# Fitting a helical minibinder to a DUF385 protein

An exposed hydrophobic helix poses a problem of fit: a binder must cover its greasy side chains without crowding them or stranding polar groups away from water. The DUF385 domain-containing protein from Actinomycetes presents such a site, a helical stretch rich in leucine, valine and methionine, bordered by glycines, prolines and positively charged residues.

Target sequence: MSESTNPAVTRTHPPDLLMKLVNPVMKAFLRRGKGGPSEALMLLRFTGRQSGRQFEIPVAQQRIGDRLWVFTNSGWRANLRGGADVEVTLRGERLPMRALLDEDPASVAVKYRSMIEKVGVKNARRLGITVNVDRVPTLEELEEAVRQYGLSIVYLDPRG

The starting binder had 67 residues arranged in three helices.

Starting sequence: MSVESIKEIFLQMARRNGLAKVVGMLKAMAESLHRNGDVNDREYEEFKQSVYELKTFLERELAKEAQ

Predicted structure:
């Protein structure tokens, strides 16, 4: 017997095709530290573990205390499992960082809930999710979304 | 990140760097992706339409600011 037809938390994504078009343009502006994108986005540069190639992707800035956090479910995060040395271009400045990937549903759910409480349920879309209820989701609801959508957090700390 | 967030980012880019530069870079990237075989003809038409719609949106928003 099912009581619900609409999950409390669902994933919000721009189409992958659209991102193919916009990401290179955003990267060009972010490398120079110009324009509005540098206020909201930064570049994350890391080595692909299978290819050995450098990848550089735009990610949202989320500063929490003295740390930068990246909320993501994208496949590139696999390159950061177990920790990785990375570089972040933040407002045009290239910063050596250590990346740690958190994929534990309980830990990730707590942090998503904390951010939703801080920014508001309507602004949860900035974290890549949509809250479909008129309240902060429960930890159980968020843990289910973490498991269902592969939500994770990359923590970025200075290393040099 | 939502479609609405993308629109806001491009509006900020247009405010700081000029509408023509933003639209030109989007058009150039769409053409490059198509030429390289990364997208097919239908996807390329969708890109061109998306660039046009974004340009129109940005023009309207920038015009409001000139008032």
């Amino acid at each position: 017997m099912s009581e619900s037809t609409n999950p409390a938390v669902t994933r919000t994504h721009p189409p992958d095709l659209l991102m193919k078009l916009v990401n290179p343009v955003m990267k060009a502006f972010l490398r120079r530290g110009k324009g509005g994108p540098s206020e909201a986005l930064m570049l994350l540069r890391f080595t692909g573990r299978q290819s050995g190639r450098q990848f550089e992707i735009p990610v949202a800035q989320q500063r929490i205390g003295d740390r930068l956090w990246v909320f993501t479910n994208s496949g590139w995060r696999a390159n950061l499992r177990g920790g990785a040395d990375v570089e972040v271009t933040l407002r045009g400045e290239r910063l050596p960082m250590r990346a740690l990937l958190d994929e534990d549903p309980a830990s990730v759910a707590v942090k998503y809930r904390s951010m939703i409480e801080k920014v508001g349920v309507k602004n949860a879309r900035r974290l890549g999710i949509t809250v479909n209820v008129d309240r902060v989701p429960t930890l159980e609801e968020l843990e289910e979304a973490v498991r269902q959508y592969g939500l994770s957090i990359v923590y970025l700390d200075p290393r040099g | 990140m939502s479609v609405e967030s993308i629109k806001e980012i491009f509006l900020q880019m247009a405010r700081r760097n000029g509408l023509a530069k933003v639209v030109g870079m989007l058009k150039a990237m769409a053409e490059s992706l198509h030429r390289n075989g990364d997208v097919n003809d239908r996807e390329y038409e969708e890109f061109k339409q998306s660039v046009y719609e974004l340009k129109t949106f940005l023009e309207r928003e920038l015009a409001k600011e000139a008032q």

All structures and binding changes described here were predicted by computation, and none was measured in a laboratory. Each variant was compared with its parent, the best design up to that point. Mutations always refer to the binder.

## 1. S2N and I9E

The binder's S2, in the opening loop, grazed target T12 and R125, while I9 on helix 1 lay against target M26, P37 and L41. The variant ranked worse and was dropped. It could not be placed reliably on the target. Putting a charged glutamate among nonpolar residues was a plausible cause, although S2N may have contributed.

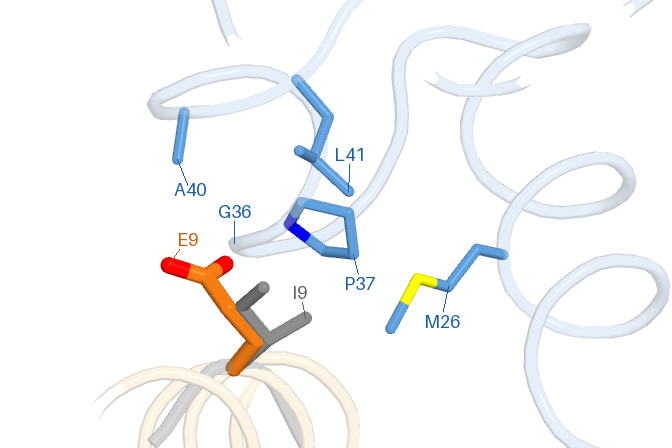
I9E laid onto the parent's pose, with the old side chain in gray, the new one in orange and target M26, G36, P37, A40 and L41 in blue. The close-ups each come from a single predicted structure, whose polar contacts are dashed; some don't hold up in repeat predictions, and the text doesn't count them.

## 2. Q12S and A30M

Q12 on helix 1 rested on target G36, and A30 on helix 2 just reached target L21. Together the mutations were predicted to be harmful, so the starting design remained the parent. No dependable binding geometry emerged. Serine may have been too short to cover the glycine, or methionine too large for alanine's space.

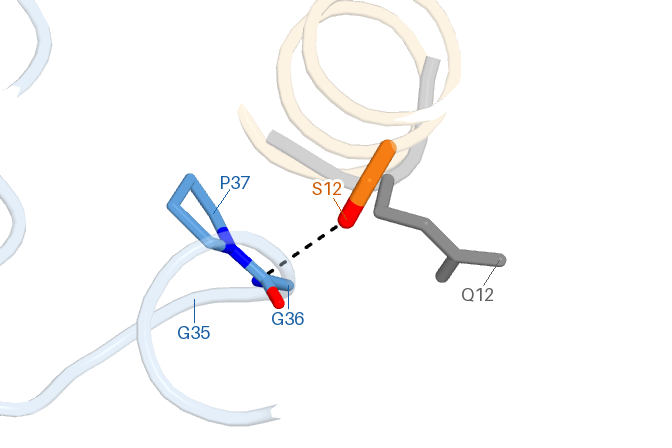
Q12S beside target G35, G36 and P37.

## 3. M29S

The binder's M29, on helix 2, pressed against target L21 and P24. With serine in its place, the modelled interaction became much stronger, and this variant became the parent.

S29 formed a hydrogen bond to the backbone of target L21. Binder L26 lost its contact with that leucine, but helix 3 engaged more fully: binder E46, F47 and V51 gained contacts with target L17, K20 and L21, respectively. Methionine had probably held the surfaces apart, whereas serine let them settle together. Even at a hydrophobic site, a small polar residue can fit better than a large greasy one.

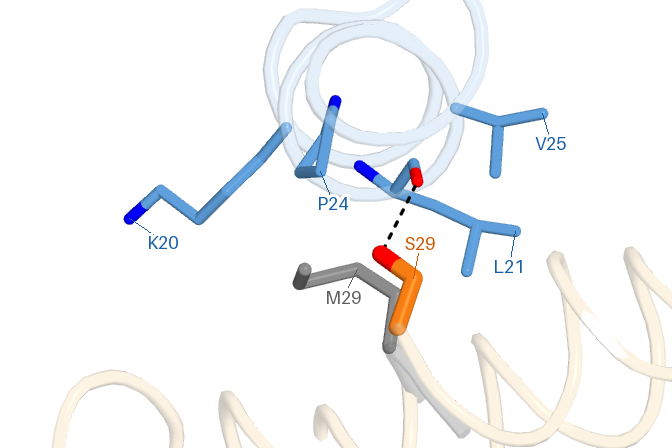
M29S with target K20, L21, P24 and V25.

## 4. L33W and F47Y

L33 on helix 2 touched target K20, and F47 on helix 3 sat against target L17, K20 and L21. Predicted affinity was far lower after both were enlarged, and the variant was discarded. It had no trustworthy pose to inspect. Tyrosine's hydroxyl may have been buried without a partner, or tryptophan may have crowded this parent's interface.

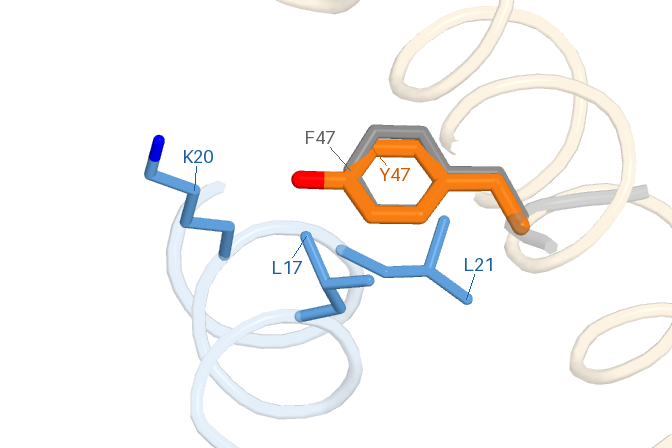
F47Y next to target L17, K20 and L21.

## 5. I9M and A30L

Binder I9 contacted target M26, P37 and L41, while A30 lay at the fringe of target L21. This variant ranked far worse and was set aside.

Both new residues kept the old partners. Elsewhere, binder L26 regained target L21 and binder E46 lost target L17, reversing part of the rearrangement seen with M29S. These shifts hardly explained so large a drop. Since A30M also appeared in a lower-ranking variant, bulk at position 30 was a suspect, though it was never tested alone.

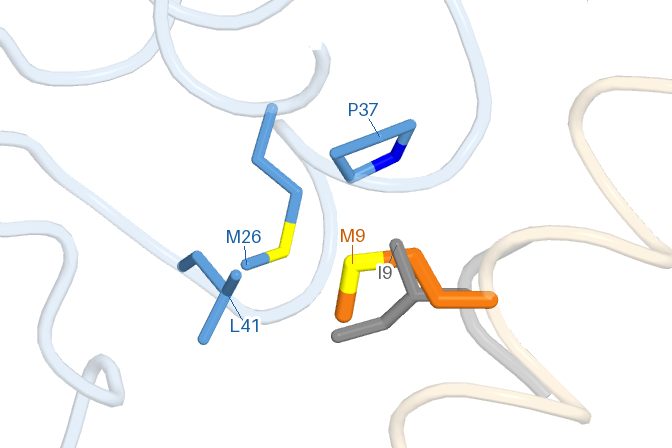
I9M among target M26, P37 and L41.

## 6. R16E and L33Q

R16 on helix 1 lay over target G35 and G36 and formed a salt bridge with target E39. Binder L33 leaned on target K20. The pair was predicted to be helpful, and both mutations joined M29S in the new parent.

E16 gave up the salt bridge but stayed against target G35 and hydrogen-bonded to the G36 backbone. Q33 kept the packing on target K20 and added a hydrogen bond to its backbone. That lysine also gained a backbone hydrogen bond from binder D38 and a contact with binder V39. These additions apparently outweighed both the lost salt bridge and a new like-charge approach between binder K21 and target R32. Neither mutation could be credited separately.

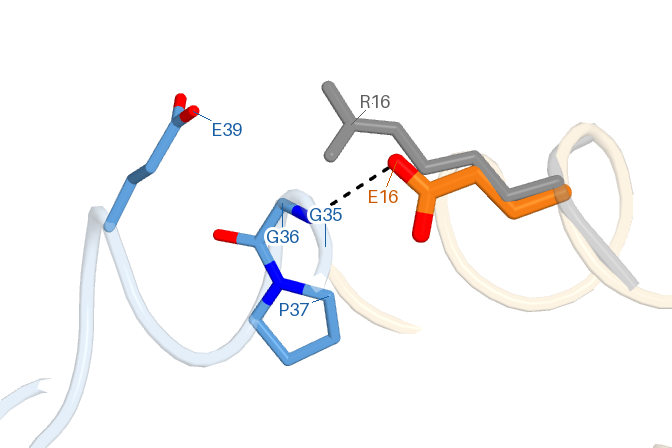
R16E with target G35, G36, P37 and E39.

## 7. I6M and S50L

I6 on helix 1 nestled against target P14, M19 and V22, and S50 on helix 3 skimmed target L18 and L21. The modelled interaction got weaker, leaving the parent in place.

L50 made fuller contact with both leucines, while M6 kept target V22 but exchanged P14 and M19 for L18. Losing the fit of the branched isoleucine may have cost more than the added packing returned.

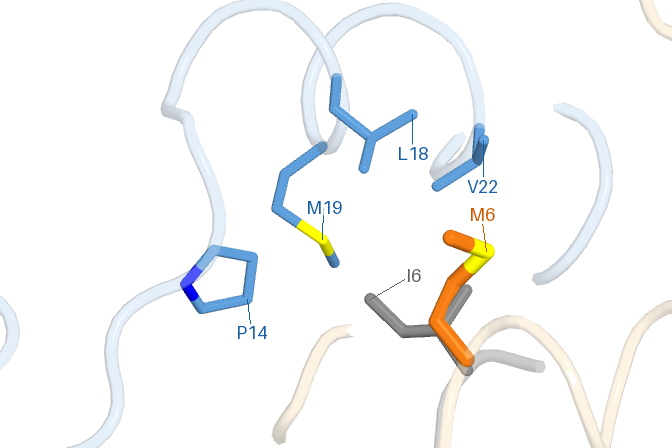
I6M near target P14, L18, M19 and V22.

## 8. F47L and S50I

Binder F47 spanned target L17, K20 and L21, while S50, one turn along the helix, only brushed target L18 and L21. The combination was predicted to be harmless, but offered no advantage and was not kept.

L47 retained only target L17, whereas I50 reached L17, L18 and L21. The larger residue at position 50 may have made up for the smaller one at 47.

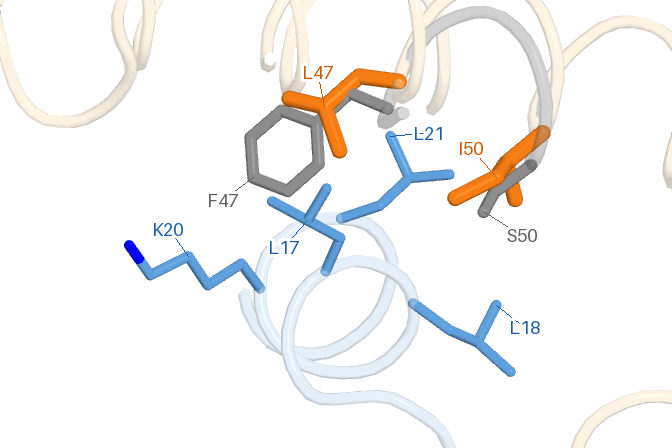
F47L and S50I with target L17, L18, K20 and L21.

## 9. I9Y and M13I

In this parent, I9 touched target P37 and L41, and its helix 1 neighbor M13 touched target M26, F29 and P37. Predicted affinity was essentially unchanged, and the parent was retained.

Y9 lay against target A40 and L41, and I13 kept target F29 and P37 while losing M26. This patch seemed able to accept a different arrangement of largely nonpolar side chains.

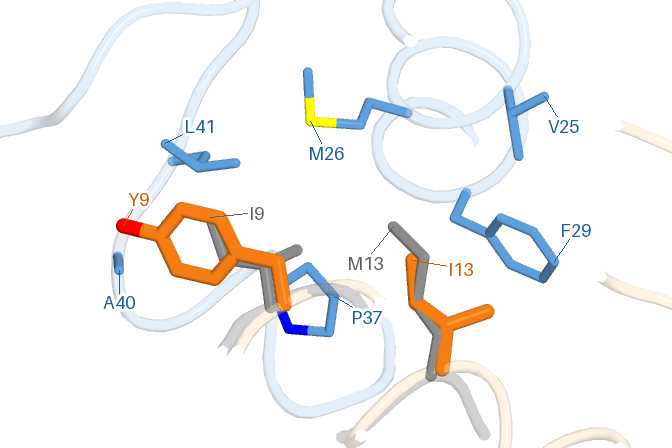
I9Y and M13I with target M26, F29, P37, A40 and L41.

## 10. Q33F

Binder Q33 both rested against target K20 and hydrogen-bonded to its backbone. The phenylalanine variant ranked about level with the parent and was not adopted.

The ring lost the hydrogen bond but covered target K20 and P24. Extra nonpolar contact probably offset the missing polar one.

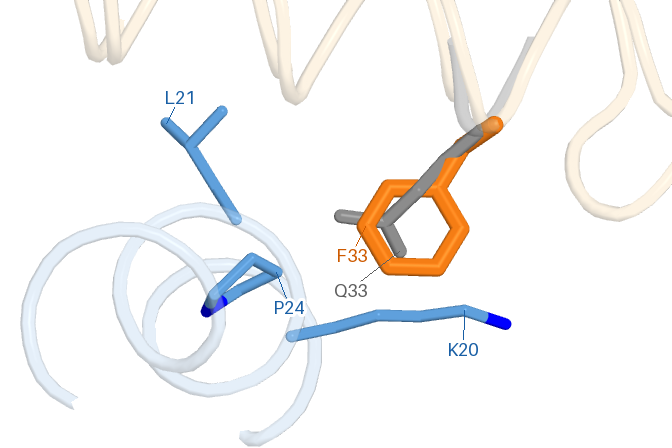
Q33F alongside target K20, L21 and P24.

## 11. F10D

F10, on helix 1, faced a hydrophobic cluster of target V22, V25 and M26. Aspartate there was predicted to be harmful, so phenylalanine stayed.

D10 made only a glancing contact with target V22, and binder M13 shifted from target M26 to V25. This single mutation likely carried two penalties, removing a broad packing surface and placing a charge beside side chains unable to stabilize it.

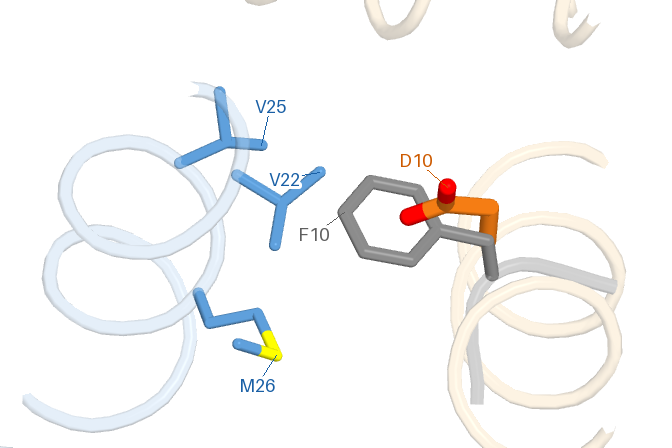
F10D opposite target V22, V25 and M26.

## 12. E43D and E46F

Both glutamates lay on helix 3 and touched target L17. The modelled interaction was about as strong after the mutations as before, and neither was carried forward.

D43 still reached target L17, and F46 spread across target P15, L17 and L18. The contacts did not explain why this wider coverage brought no benefit.

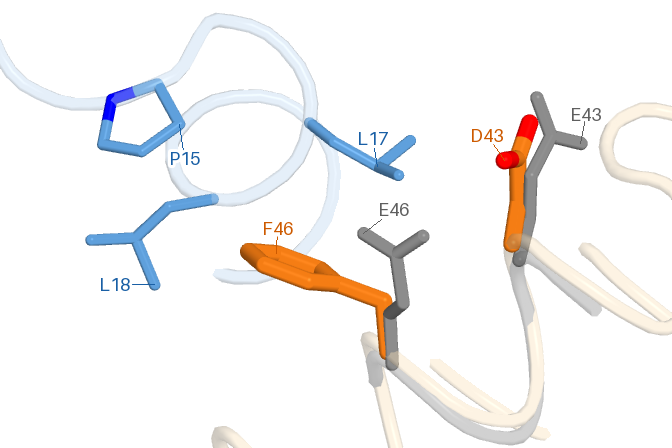
E43D and E46F with target P15, L17 and L18.

## 13. F10M and Q33W

Binder F10 covered target V22, V25 and M26, while Q33 held target K20 through packing and a hydrogen bond to its backbone. Predicted affinity was lower, and the variant was rejected.

W33 preserved both kinds of contact with the lysine, but M10 no longer reached target V22. Taken with F10D, this suggested that the cluster favored a broad, rigid ring. A cost from tryptophan remained possible, since variant 4 also carried it.

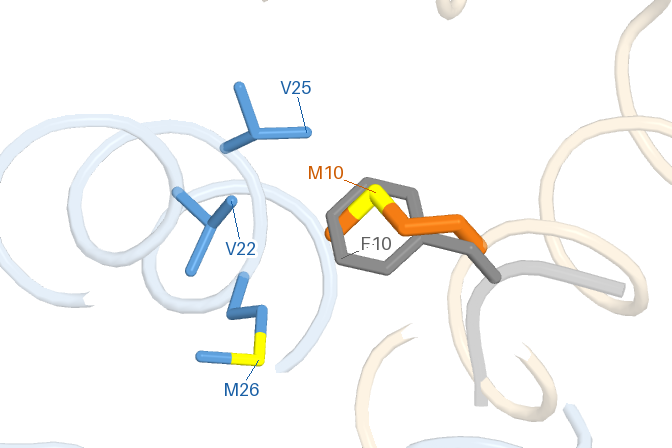
F10M against target V22, V25 and M26.

## 14. E46D

Binder E46 lay alongside target L17. Shortening it by one methylene group was predicted to be harmless, though without benefit, and the parent stood. D46 kept the same charge and the same partner, which suggested that exact side-chain length mattered little here.

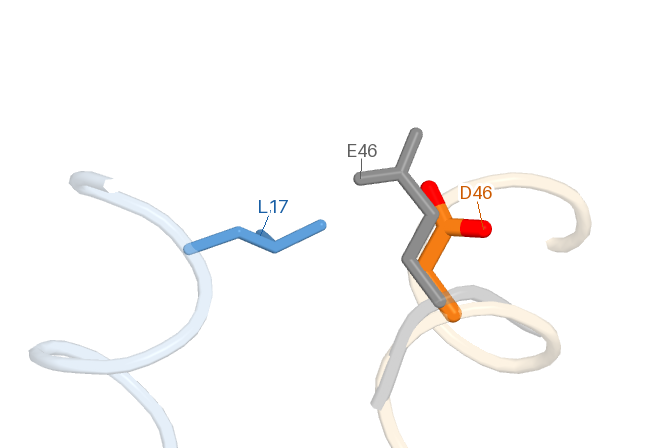
E46D beside target L17.

## 15. S2F and I9W

Binder S2 now rested on target R125, and I9 on target P37 and L41. The doubly aromatic variant ranked worse and went no further.

F2 found no consistent partner. W9 kept target L41 but traded P37 for M26, which in turn lost its contact with binder M13. Tryptophan may have displaced its neighbor, or the lost arginine contact may have mattered. Tyrosine had been tolerated at position 9 alongside M13I, so an aromatic ring alone was an unlikely explanation.

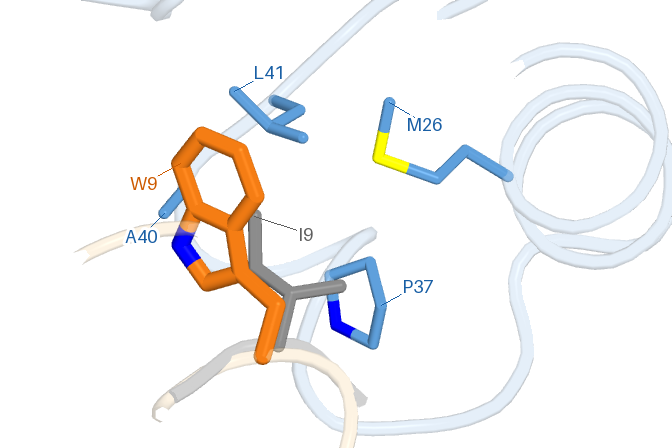
I9W with target M26, P37, A40 and L41.

## 16. E16Y and F47L

Binder E16 touched target G35 and hydrogen-bonded to the G36 backbone, while F47 covered target L17, K20 and L21. The modelled interaction weakened, and both mutations were dropped.

Y16 lay over both glycines without the hydrogen bond. L47 again reached only target L17, this time without an isoleucine at binder position 50 to compensate. Either loss could have accounted for the result.

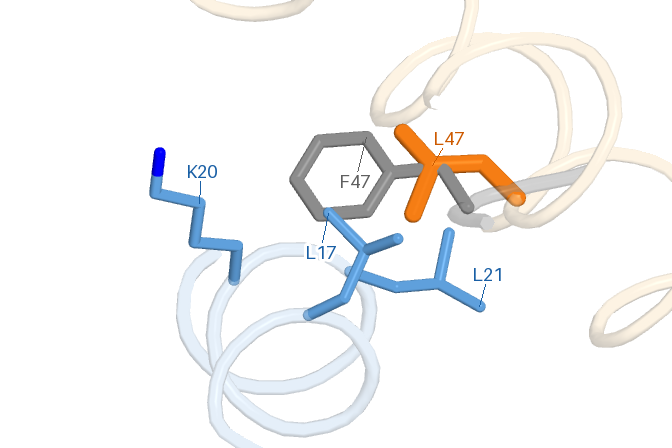
F47L near target L17, K20 and L21.

## 17. M13Y and S29W

Binder M13 fitted among target M26, F29 and P37, and S29 hydrogen-bonded to the backbone of target L21. The pair was predicted to be very harmful and was not retained.

The prediction settled on no reliable complex. Tryptophan removed serine's hydroxyl and added bulk where even methionine had been unfavorable, making it the likelier cause, although tyrosine could also have crowded its patch.

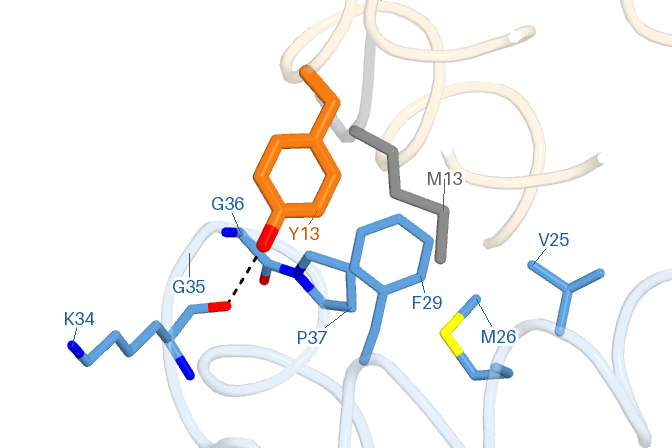
M13Y with surrounding target residues, including M26, F29 and P37.

## 18. S5Y and Q12M

On helix 1, S5 and Q12 made only marginal contact with target R126 and G36, respectively. Predicted affinity was higher with the two mutations, and both were kept.

Y5 lay against target R126 and M12 covered target G36 and P37, while binder I6 lost target V22. Aromatic rings pack well against arginine, and flexible methionine can follow a shallow glycine and proline surface. Filling out these loose edges probably helped, though each mutation's share was unknown.

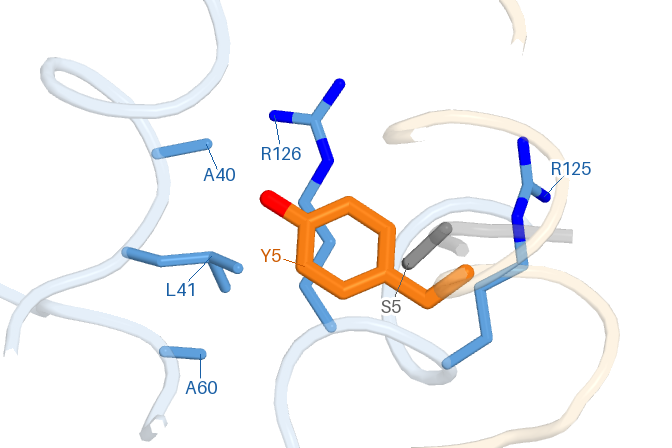
S5Y with target A40, L41, A60, R125 and R126.

## The resulting design

Variant 18 was the best overall. It carried S5Y, Q12M, R16E, M29S and L33Q, ranked far better than the start, and had a confidently predicted interface.

Final sequence: MSVEYIKEIFLMMARENGLAKVVGMLKASAESQHRNGDVNDREYEEFKQSVYELKTFLERELAKEAQ

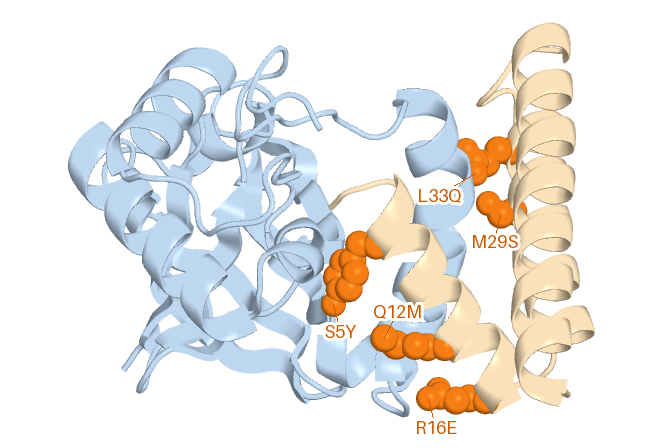
The final complex, with the target in pale blue, the binder in pale orange and side chains that differ from the start as orange spheres.

## What this target wants from a binder

The predictions favored a close-fitting hydrophobic face. On helix 1, that meant phenylalanine at position 10 against target V22, V25 and M26, flanked by nonpolar I6, I9 and M13. Binder M25 and L26 continued this face on helix 2. On helix 3, F47 covered target L17, K20 and L21, and leucine matched it only in the company of I50.

The clearest single preference was for a small hydrogen-bonding residue, serine, at binder position 29. Around the edges, the predictions favored E16 with Q33, both bonding to the target's backbone, and Y5 with M12, covering target R126, G36 and P37. Phenylalanine served equally well at binder position 33, and positions 43 and 46 tolerated the changes tried.

The predictions argued against bulk at binder position 29 and against trading the ring at 10 for a charge. With less certainty, because the mutations came in pairs, they also disfavored larger residues at 30, methionine at 6 or 10, glutamate or tryptophan at 9, and tyrosine at 47. Added hydrophobic surface was not enough by itself, and appeared useful only where there was room for it and the central packing stayed largely intact.